# Changing a nanobody against Lex-A, round by round

## The starting design

The starting design is a nanobody, a single antibody domain, modelled against the bacterial protein Lex-A. Every structure and outcome here is computed, and none comes from a binding experiment.

Target sequence: MKFIPAVSEASIVKIPLFTERCPAGFPSPAANYTESELDLNEYCIHRRHSTYFVRAIGNSMTDIGLYSGDLMVVDKAEQPRHGDIVIAEIEGEFTVKRLLLTPRPALQAMNPDFPSLYPDPETLQIFGVVTAFIHKTRRAD

Starting binder: QVQLVESGGGLVQAGGSLRLSCAASGFRVIDKDIYWYRQAPGKEREWVAAIEPGSDSTEYADSVKGRFTISRDNAKNTVYLQMNSLKPEDTAVYYCYVLEKNSYWGQGTQVTVSA

A model of the two together, with the target as the first chain:
């Protein structure tokens, strides 16, 4: 698994954010556009020095909209909590799952075609918490 | 920096009681799920009990329900396992456990239940 660190210095890139939400269901009339600004790095990255980008492989998390090839934003300094999406290491192998802590530690797949995992606690480590992911709708040419 | 230290184990006759303590440092016991596990000779480590953060919500393995009670004292940063009606099959090393990104175990405390 390749972890790409967030750059240590980045230019501020503020892009307009329309204040009116766009309907995803039935179309609605357009309203007046009012803009604020958003820098995607500020939106996605809480701690730059502990943040890594990781490509997802496989489809065990498709129920939350995470697909193979998506770019995950991972914070290694974040404390994992029950229900977080995490990158976990089990016996030297990495996986992305939902962390369950009750009644005992488990790694839940978010796709019914994949089993949840109940690793031996001695072999379980949490590398980091997935705080966001990006699904690009166009393939690069 | 995370440490867990168990104490309170010993030899007890069947039907007796013991209270185990798990003193924690490096985190607050109110903030984390904390677990008791045990390992009998020649067996895999097995889950015994859990206590959830911020509440008194507890869970138990079927083999100990009604006999064991997990609790915590937030002021002392300590988790307890009250073990009543002990049976010889409860003989094991008892460990407390927390997941703080890495897995952390105490050294364990021996509980021996004689017939």
């Amino acid at each position: 698994m390749k972890f790409i660190p967030a750059v240590s210095e980045a230019s501020i890139v503020k892009i307009p954010l329309f204040t009116e939400r766009c309907p995803a269901g039935f179309p609605s009339p357009a309203a007046n556009y009012t803009e604020s600004e958003l820098d995607l790095n500020e939106y996605c990255i809480h701690r730059r020095h502990s943040t890594y980008f990781v490509r997802a492989i496989g489809n065990s998390m498709t129920d939350i909209g995470l697909y193979s090839g998506d770019l995950m934003v991972v914070d290694k300094a974040e404390q994992p909590r029950h229900g977080d999406i995490v990158i976990a290491e089990i016996e030297g192998e990495f996986t992305v799952k939902r962390l369950l802590l009750t009644p005992r530690p488990a790694l839940q797949a978010m796709n019914p075609d994949f089993p949840s995992l109940y690793p031996d606690p001695e072999t379980l480590q949490i590398f980091g918490v997935v705080t966001a992911f990006i699904h690009k709708t166009r393939r690069a040419d | 920096q995370v440490q867990l230290v168990e104490s309170g184990g010993g030899l007890v006759q069947a039907g007796g009681s013991l209270r185990l303590s798990c003193a924690a440092s490096g985190f607050r016991v109110i903030d984390k799920d904390i677990y008791w596990y045990r390992q009998a000779p020649g067996k895999e480590r097995e889950w015994v009990a859990a206590i959830e953060p911020g509440s008194d919500s507890t869970e138990y393995a079927d083999s100990v329900k009604g006999r064991f009670t997990i609790s915590r004292d937030n002021a002392k940063n300590t988790v307890y396992l009250q073990m009543n009606s002990l049976k010889p099959e409860d003989t094991a090393v008892y460990y407390c456990y927390v997941l703080e990104k890495n897995s952390y175990w105490g050294q364990g405390t021996q509980v021996t239940v004689s017939a």

Residues are numbered sequentially along each chain, not by an antibody scheme.

The binder's CDR3 loop lies against a target strand, where its Lys101 forms a backbone-to-backbone hydrogen bond with target Ile126. In CDR1, Asp33 and Tyr35 meet the target loop running from Leu101 to Pro105, as do Glu52 and Glu59 of CDR2 and Trp47 of the framework. The binder's framework also reaches a target helix: Tyr37 and Trp105 rest on its Pro121, and Arg45 forms a salt bridge with its Glu122.

Each round changes the template, meaning the best design so far, and is judged against it.

## Round 1: D33N and Y35S

Binder Asp33 touches target Leu101 and hydrogen-bonds to Thr102. Binder Tyr35 hydrogen-bonds to the target's Leu101 backbone and lies against Leu101, Arg104 and Pro105. Evaluated together, D33N and Y35S hurt predicted binding severely.

No reliable binding pose emerges. Serine probably cannot span the distance tyrosine covers, though the two changes cannot be separated.

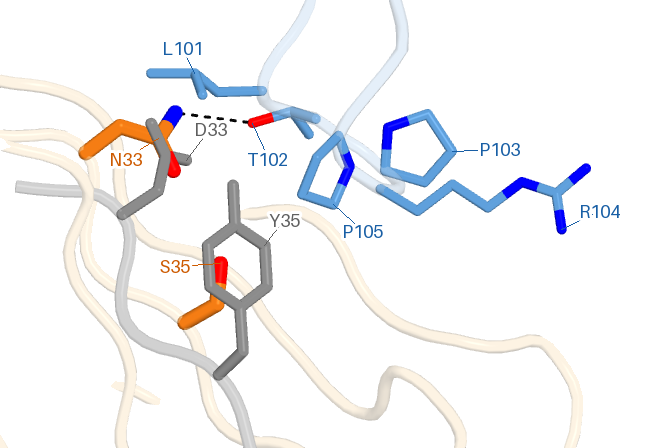
Y35S and D33N, with old side chains in gray, new ones in orange and target residues Leu101 to Pro105 in blue. The close-ups each come from a single predicted structure, whose polar contacts are dashed; the text follows the consensus of the predictions, so the two can differ.

## Round 2: Y97R

Tyr97, in CDR3, rests against target Pro105 and Pro121. Y97R is evaluated for its effect on binding, and the computed call is strongly unfavorable.

The variant cannot be placed with confidence. The nonpolar proline rings likely offer little to a charged side chain.

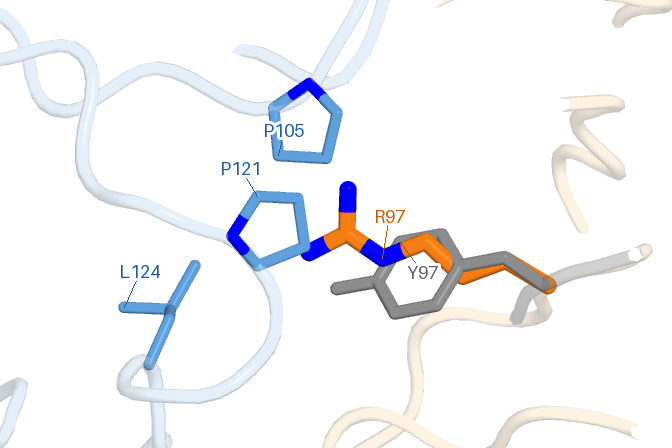
Y97R laid onto the earlier design's pose, beside target Pro105, Pro121 and Leu124.

## Round 3: K101H

Besides pairing with target Ile126, binder Lys101 touches the target's Pro80 and hydrogen-bonds to its backbone at Lys76 and Phe127. If K101H is made, the binder is predicted to bind better.

Histidine exchanges the bond to target Phe127 for one to the Glu78 backbone and keeps the rest. Its compact polar ring may fit this loop with less loss of freedom than a flexible lysine. K101H joins the template.

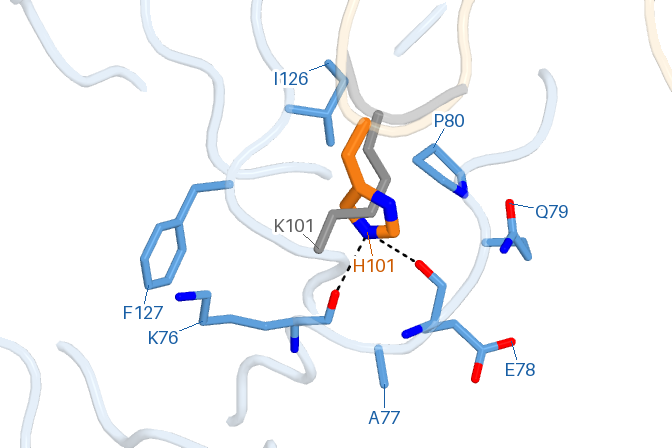
K101H among target Lys76 to Pro80, Ile126 and Phe127.

## Round 4: E100R

Glu100 of CDR3 only grazes target Gln79, Pro80 and Ile126. E100R is likely a wash for predicted binding.

Arginine stays just as peripheral, which may explain why reversing the charge matters so little. Binder His101 gains contact with target Gln79, but the change is not kept.

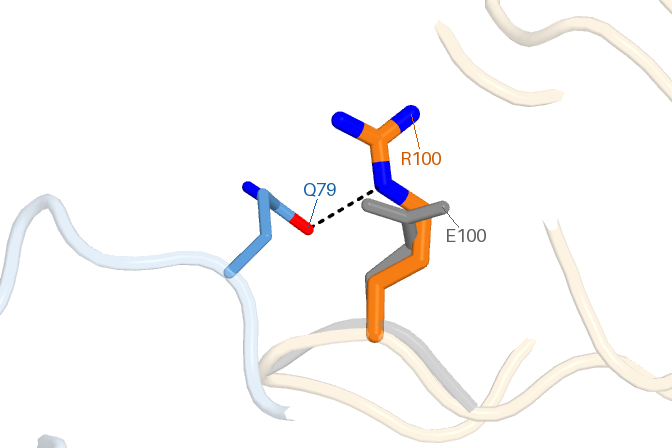
E100R near target Gln79.

## Round 5: Y35I and A50I

Binder Tyr35 holds the target loop at Leu101, while Ala50 of CDR2 scarcely reaches target Pro103. When Y35I and A50I are evaluated, they hurt modelled binding.

Ile35 touches target Leu101 and Thr102, and Ile50 touches target His82 and Thr102. The tyrosine's hydrogen bond disappears, binder Tyr37 leaves target Pro121, and binder Trp47 loses contacts at target Pro103 and Arg104. The binder seems to shift toward His82 at the expense of its framework contacts.

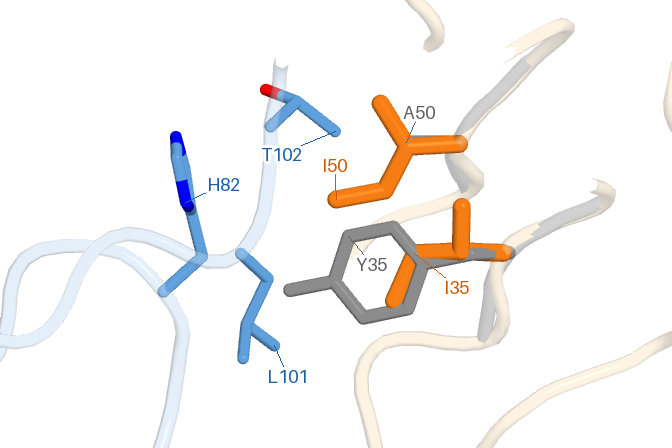
Y35I and A50I by target His82, Leu101 and Thr102, with the old binder laid onto the new pose.

## Round 6: Y35K, L99N and S103F

Binder Tyr35 again gives up its place on the target loop. In CDR3, Leu99 touches target Ile126, and Ser103 hydrogen-bonds to the target backbone at Pro121 and Leu124. For Y35K, L99N and S103F, the predicted call is very unfavorable.

No dependable complex results. Losing a ring, a nonpolar contact and serine's hydroxyl could each contribute.

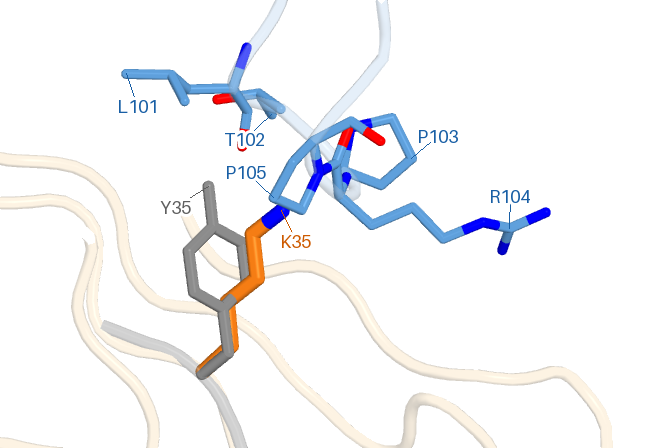
Y35K laid onto the earlier design's pose, against target Leu101 to Pro105.

## Round 7: Y35F and H101N

Both binder side chains hydrogen-bond to target backbone, Tyr35 at Leu101 and His101 at Lys76 and Glu78. With Y35F and H101N, the binder is expected to bind far worse.

The pose becomes uncertain. Phenylalanine lacks only tyrosine's hydroxyl, hinting that this group matters, but the asparagine could equally be responsible.

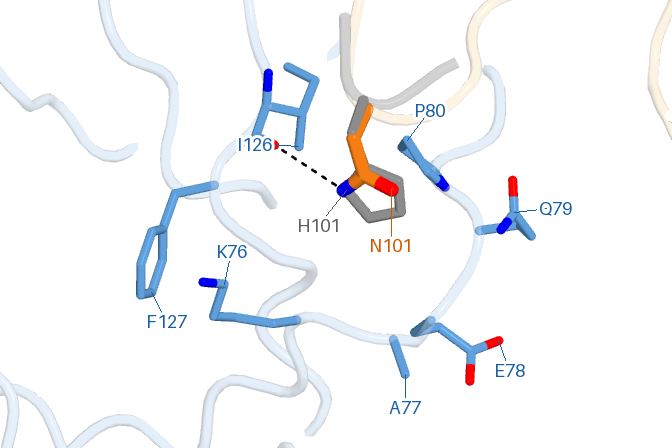
H101N with target Lys76 to Pro80, Ile126 and Phe127.

## Round 8: E52L, E59Y and S103V

Binder Glu52 and Glu59 lean on target Thr102 and Pro103 respectively, and binder Ser103 bonds to target Pro121 and Leu124. E52L, E59Y and S103V are likely a major setback for predicted binding.

Without a trustworthy pose, the cause stays open. One candidate is valine, which cannot make serine's side-chain hydrogen bonds.

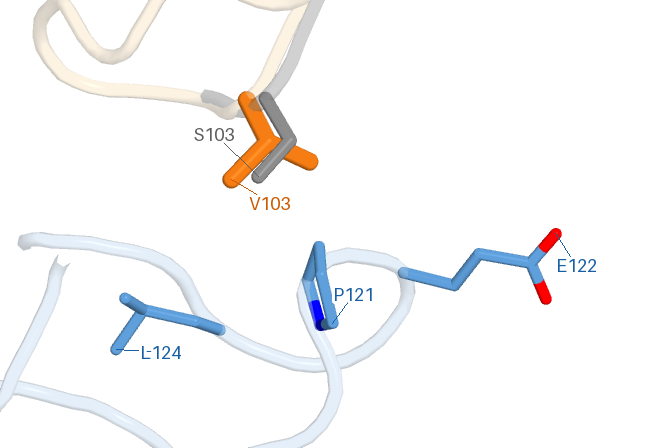
S103V near target Pro121, Glu122 and Leu124.

## Round 9: D33V

Asp33 of CDR1 sits against target Leu101 and hydrogen-bonds to Thr102. Binding is evaluated for D33V, which is predicted to help.

Valine gives up the hydrogen bond and nestles against both residues. A small nonpolar group probably suits the leucine better than a carboxylate, which is costly to strip of water. D33V joins K101H in the template.

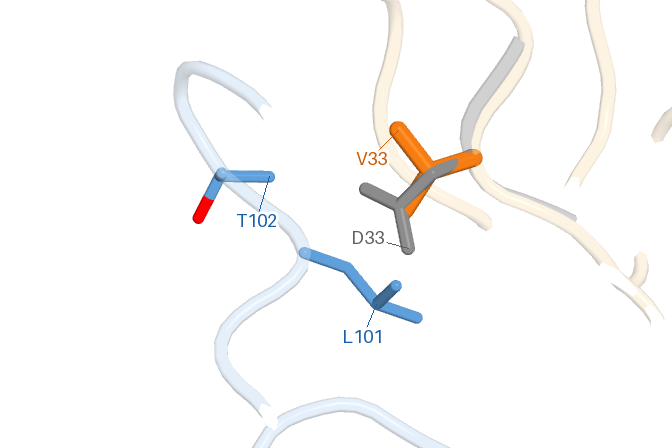
D33V beside target Leu101 and Thr102.

## Round 10: Y97T, N102P and S103W

In CDR3, Tyr97 touches target Pro121, Asn102 brushes target Gln125, and Ser103 bonds to the target backbone. The computed verdict on Y97T, N102P and S103W is strongly unfavorable.

Thr97 makes no lasting contact and Pro102 stays marginal. Trp103 covers target Pro105, Pro121 and Leu124 and bonds to the Leu124 backbone. Binder Arg45 gains a salt bridge to target Asp120, but binder Lys32, Val33 and Trp47 all lose contacts. A reshaped CDR3 may be unseating the rest of the interface.

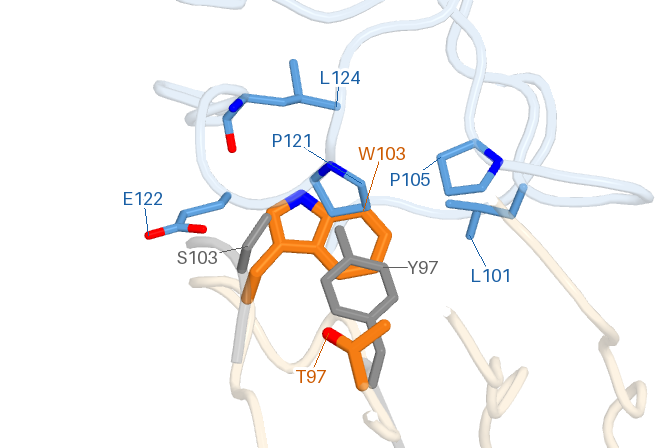
S103W and Y97T with target Leu101, Pro105, Pro121, Glu122 and Leu124.

## Round 11: E100R

With Val33 now in the template, binder Glu100 still skims target Gln79, Pro80 and Ile126. If E100R is made here, the binder is predicted to bind about equally well.

Arginine again makes only glancing contact, and binder Leu99 loses touch with target Ile126. The template keeps its glutamate.

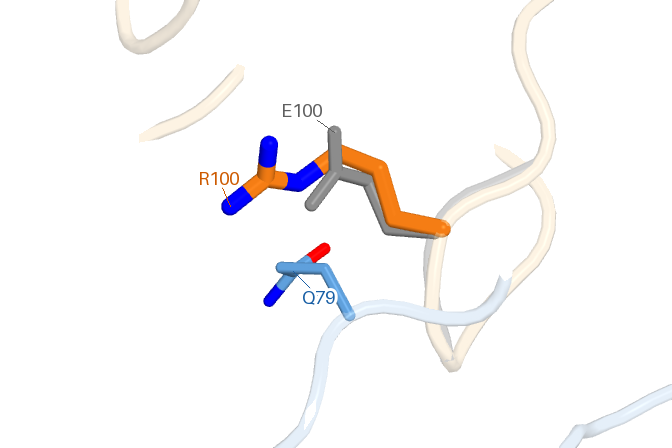
E100R alongside target Gln79.

## Round 12: E100Q, H101A and S103W

Binder Glu100 is peripheral, whereas His101 bonds to target Lys76, Glu78 and Ile126, and Ser103 to target Pro121 and Leu124. E100Q, H101A and S103W are a predicted setback.

Gln100 only grazes target Gln79. Ala101 bonds to that residue through its own backbone but loses histidine's other contacts. Trp103 spreads over target Leu101, Pro105, Pro121 and Leu124 without hydrogen bonding. The added nonpolar contact apparently fails to repay the lost bonds.

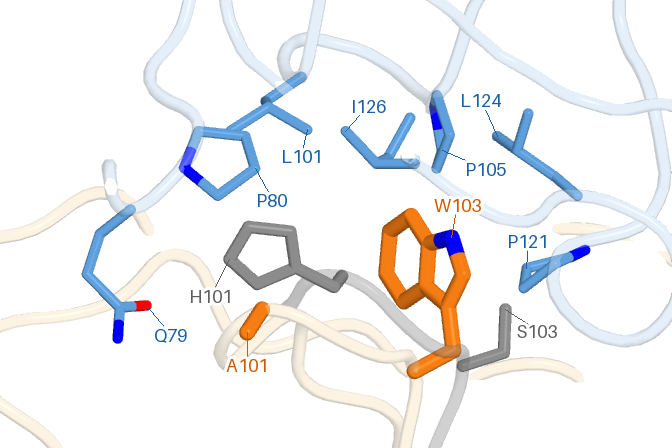
H101A and S103W among target Gln79, Pro80, Leu101, Pro105, Pro121, Leu124 and Ile126.

## Round 13: Y35V and Y97R

Binder Tyr35 bonds to target Leu101 and touches Arg104 and Pro105, while binder Tyr97 meets target Pro121. Evaluated as a pair, Y35V and Y97R greatly hurt predicted binding.

No convincing pose appears. Y97R alone does comparable damage in round 2, so valine's share is unknown.

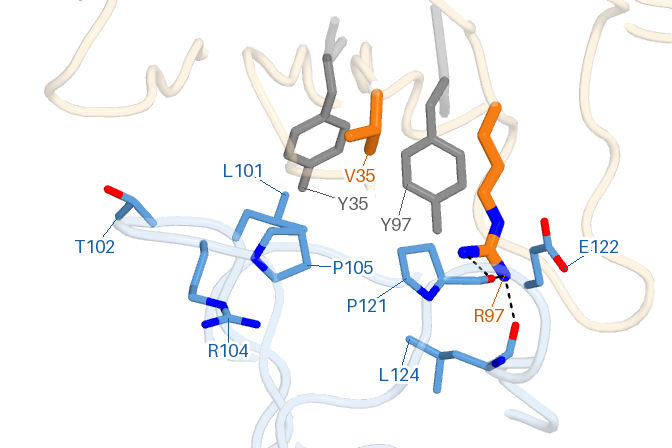
Y35V and Y97R with target residues including Leu101, Arg104, Pro105 and Pro121.

## Round 14: E52V, E100R and N102R

Binder Glu52 rests on target Thr102, while Glu100 and Asn102 of CDR3 hover near target Gln79 and Gln125. For E52V, E100R and N102R, the predicted call is favorable.

The new side chains touch the target only lightly. Binder Leu99 trades target Ile126 for Pro105, Tyr37 leaves target Pro121, and Ser103 loses its bond to target Leu124. These contacts do not explain the gain. A more positive binder may suit the site's acidic residues, although E100R alone is neutral. All three changes enter the template.

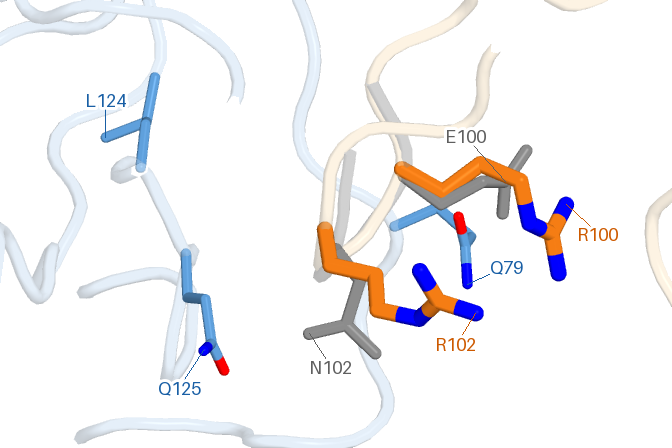
E100R and N102R near target Gln79, Leu124 and Gln125.

## Round 15: V33L, L99Y and S103T

Binder Val33 touches target Leu101 and Thr102, binder Leu99 touches target Pro105 and Leu124, and Ser103 bonds to target Pro121. If V33L, L99Y and S103T are made, binding is expected to be far worse.

The binder's placement is unresolved. Every replacement is larger than the original, so crowding is plausible.

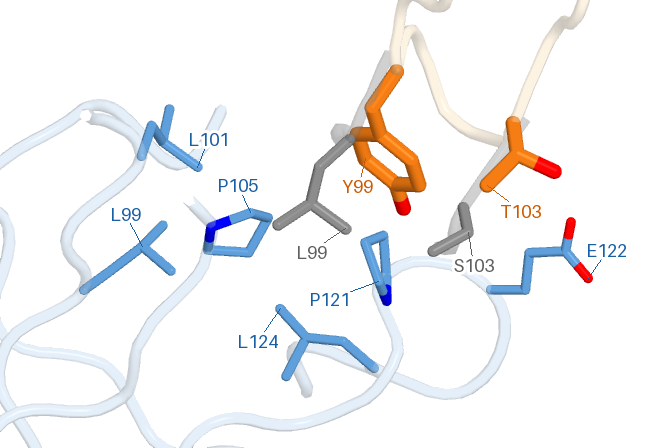
Binder changes L99Y and S103T with the target's Leu99, Leu101, Pro105, Pro121, Glu122 and Leu124.

## Round 16: Y97R

In the current template, Tyr97 lies against target Pro105 and Pro121. Y97R is likely a setback for modelled binding.

Arginine reaches both prolines, but binder Ser103 loses its bond to the Pro121 backbone. A long, charged side chain seems to disturb this patch even when it fits.

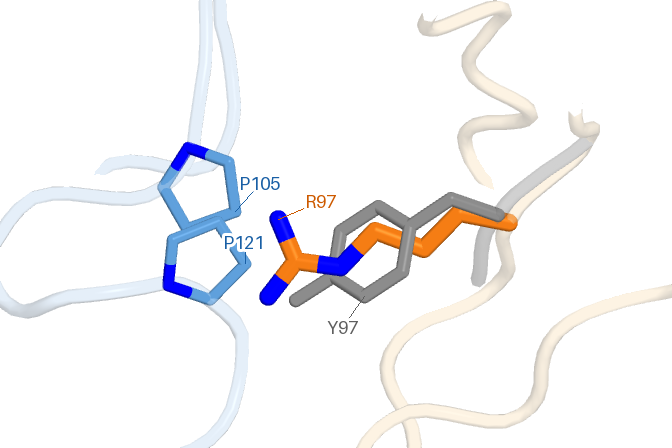
Y97R against target Pro105 and Pro121.

## Round 17: K32Q and Y97V

Lys32 of CDR1 hydrogen-bonds to target Gln79, and binder Tyr97 still rests on target Pro105 and Pro121. Evaluated together, K32Q and Y97V help predicted binding.

Neither new residue holds a steady contact. However, binder Tyr37 regains target Pro121, Arg45 adds a salt bridge to target Asp120, and Val52 settles on target Thr102. A smaller, uncharged residue at 97 may let the framework approach, though neither change is tested alone. Both are kept.

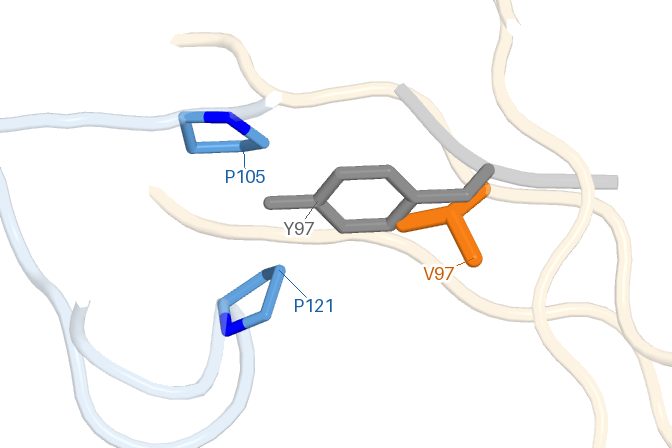
Y97V near target Pro105 and Pro121.

## The resulting design

The best design comes from round 17 and carries K32Q, D33V, E52V, Y97V, E100R, K101H and N102R. It is predicted to bind far better than the start, with a confidently modelled interface.

Final binder: QVQLVESGGGLVQAGGSLRLSCAASGFRVIDQVIYWYRQAPGKEREWVAAIVPGSDSTEYADSVKGRFTISRDNAKNTVYLQMNSLKPEDTAVYYCVVLRHRSYWGQGTQVTVSA

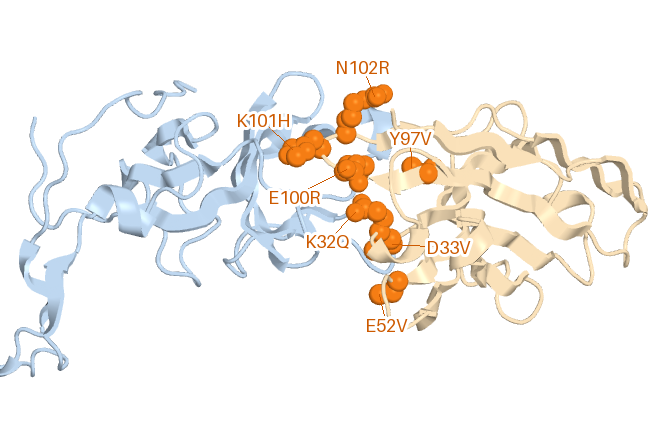
The whole final complex, with the target in pale blue, the binder in pale orange and side chains that differ from the start as orange spheres.

## What this target wants from a binder

The predictions favor hydrogen bonds to the target's backbone, surrounded by compact nonpolar contacts. Binder Tyr35 bonds to target Leu101, Ser103 to target Pro121, and His101 to target Lys76, Glu78 and Ile126. Binder Leu99 and the framework aromatics Tyr37, Trp47 and Trp105 cover the target's prolines, while Arg45 pairs with target Asp120 and Glu122. Those framework residues are never varied, so their value is inferred from contacts.

The clearest predicted gains come from histidine at binder position 101 and valine at 33, each tested alone. Val52, Arg100 and Arg102 are favored only as a group, as are Gln32 and Val97.

The predictions disfavor arginine at binder position 97. Every variant replacing binder Tyr35, Leu99 or Ser103 also fares worse, always alongside other changes. The cautious choice is to keep tyrosine at 35, an aliphatic side chain at 99 and a small hydroxyl-bearing serine at 103.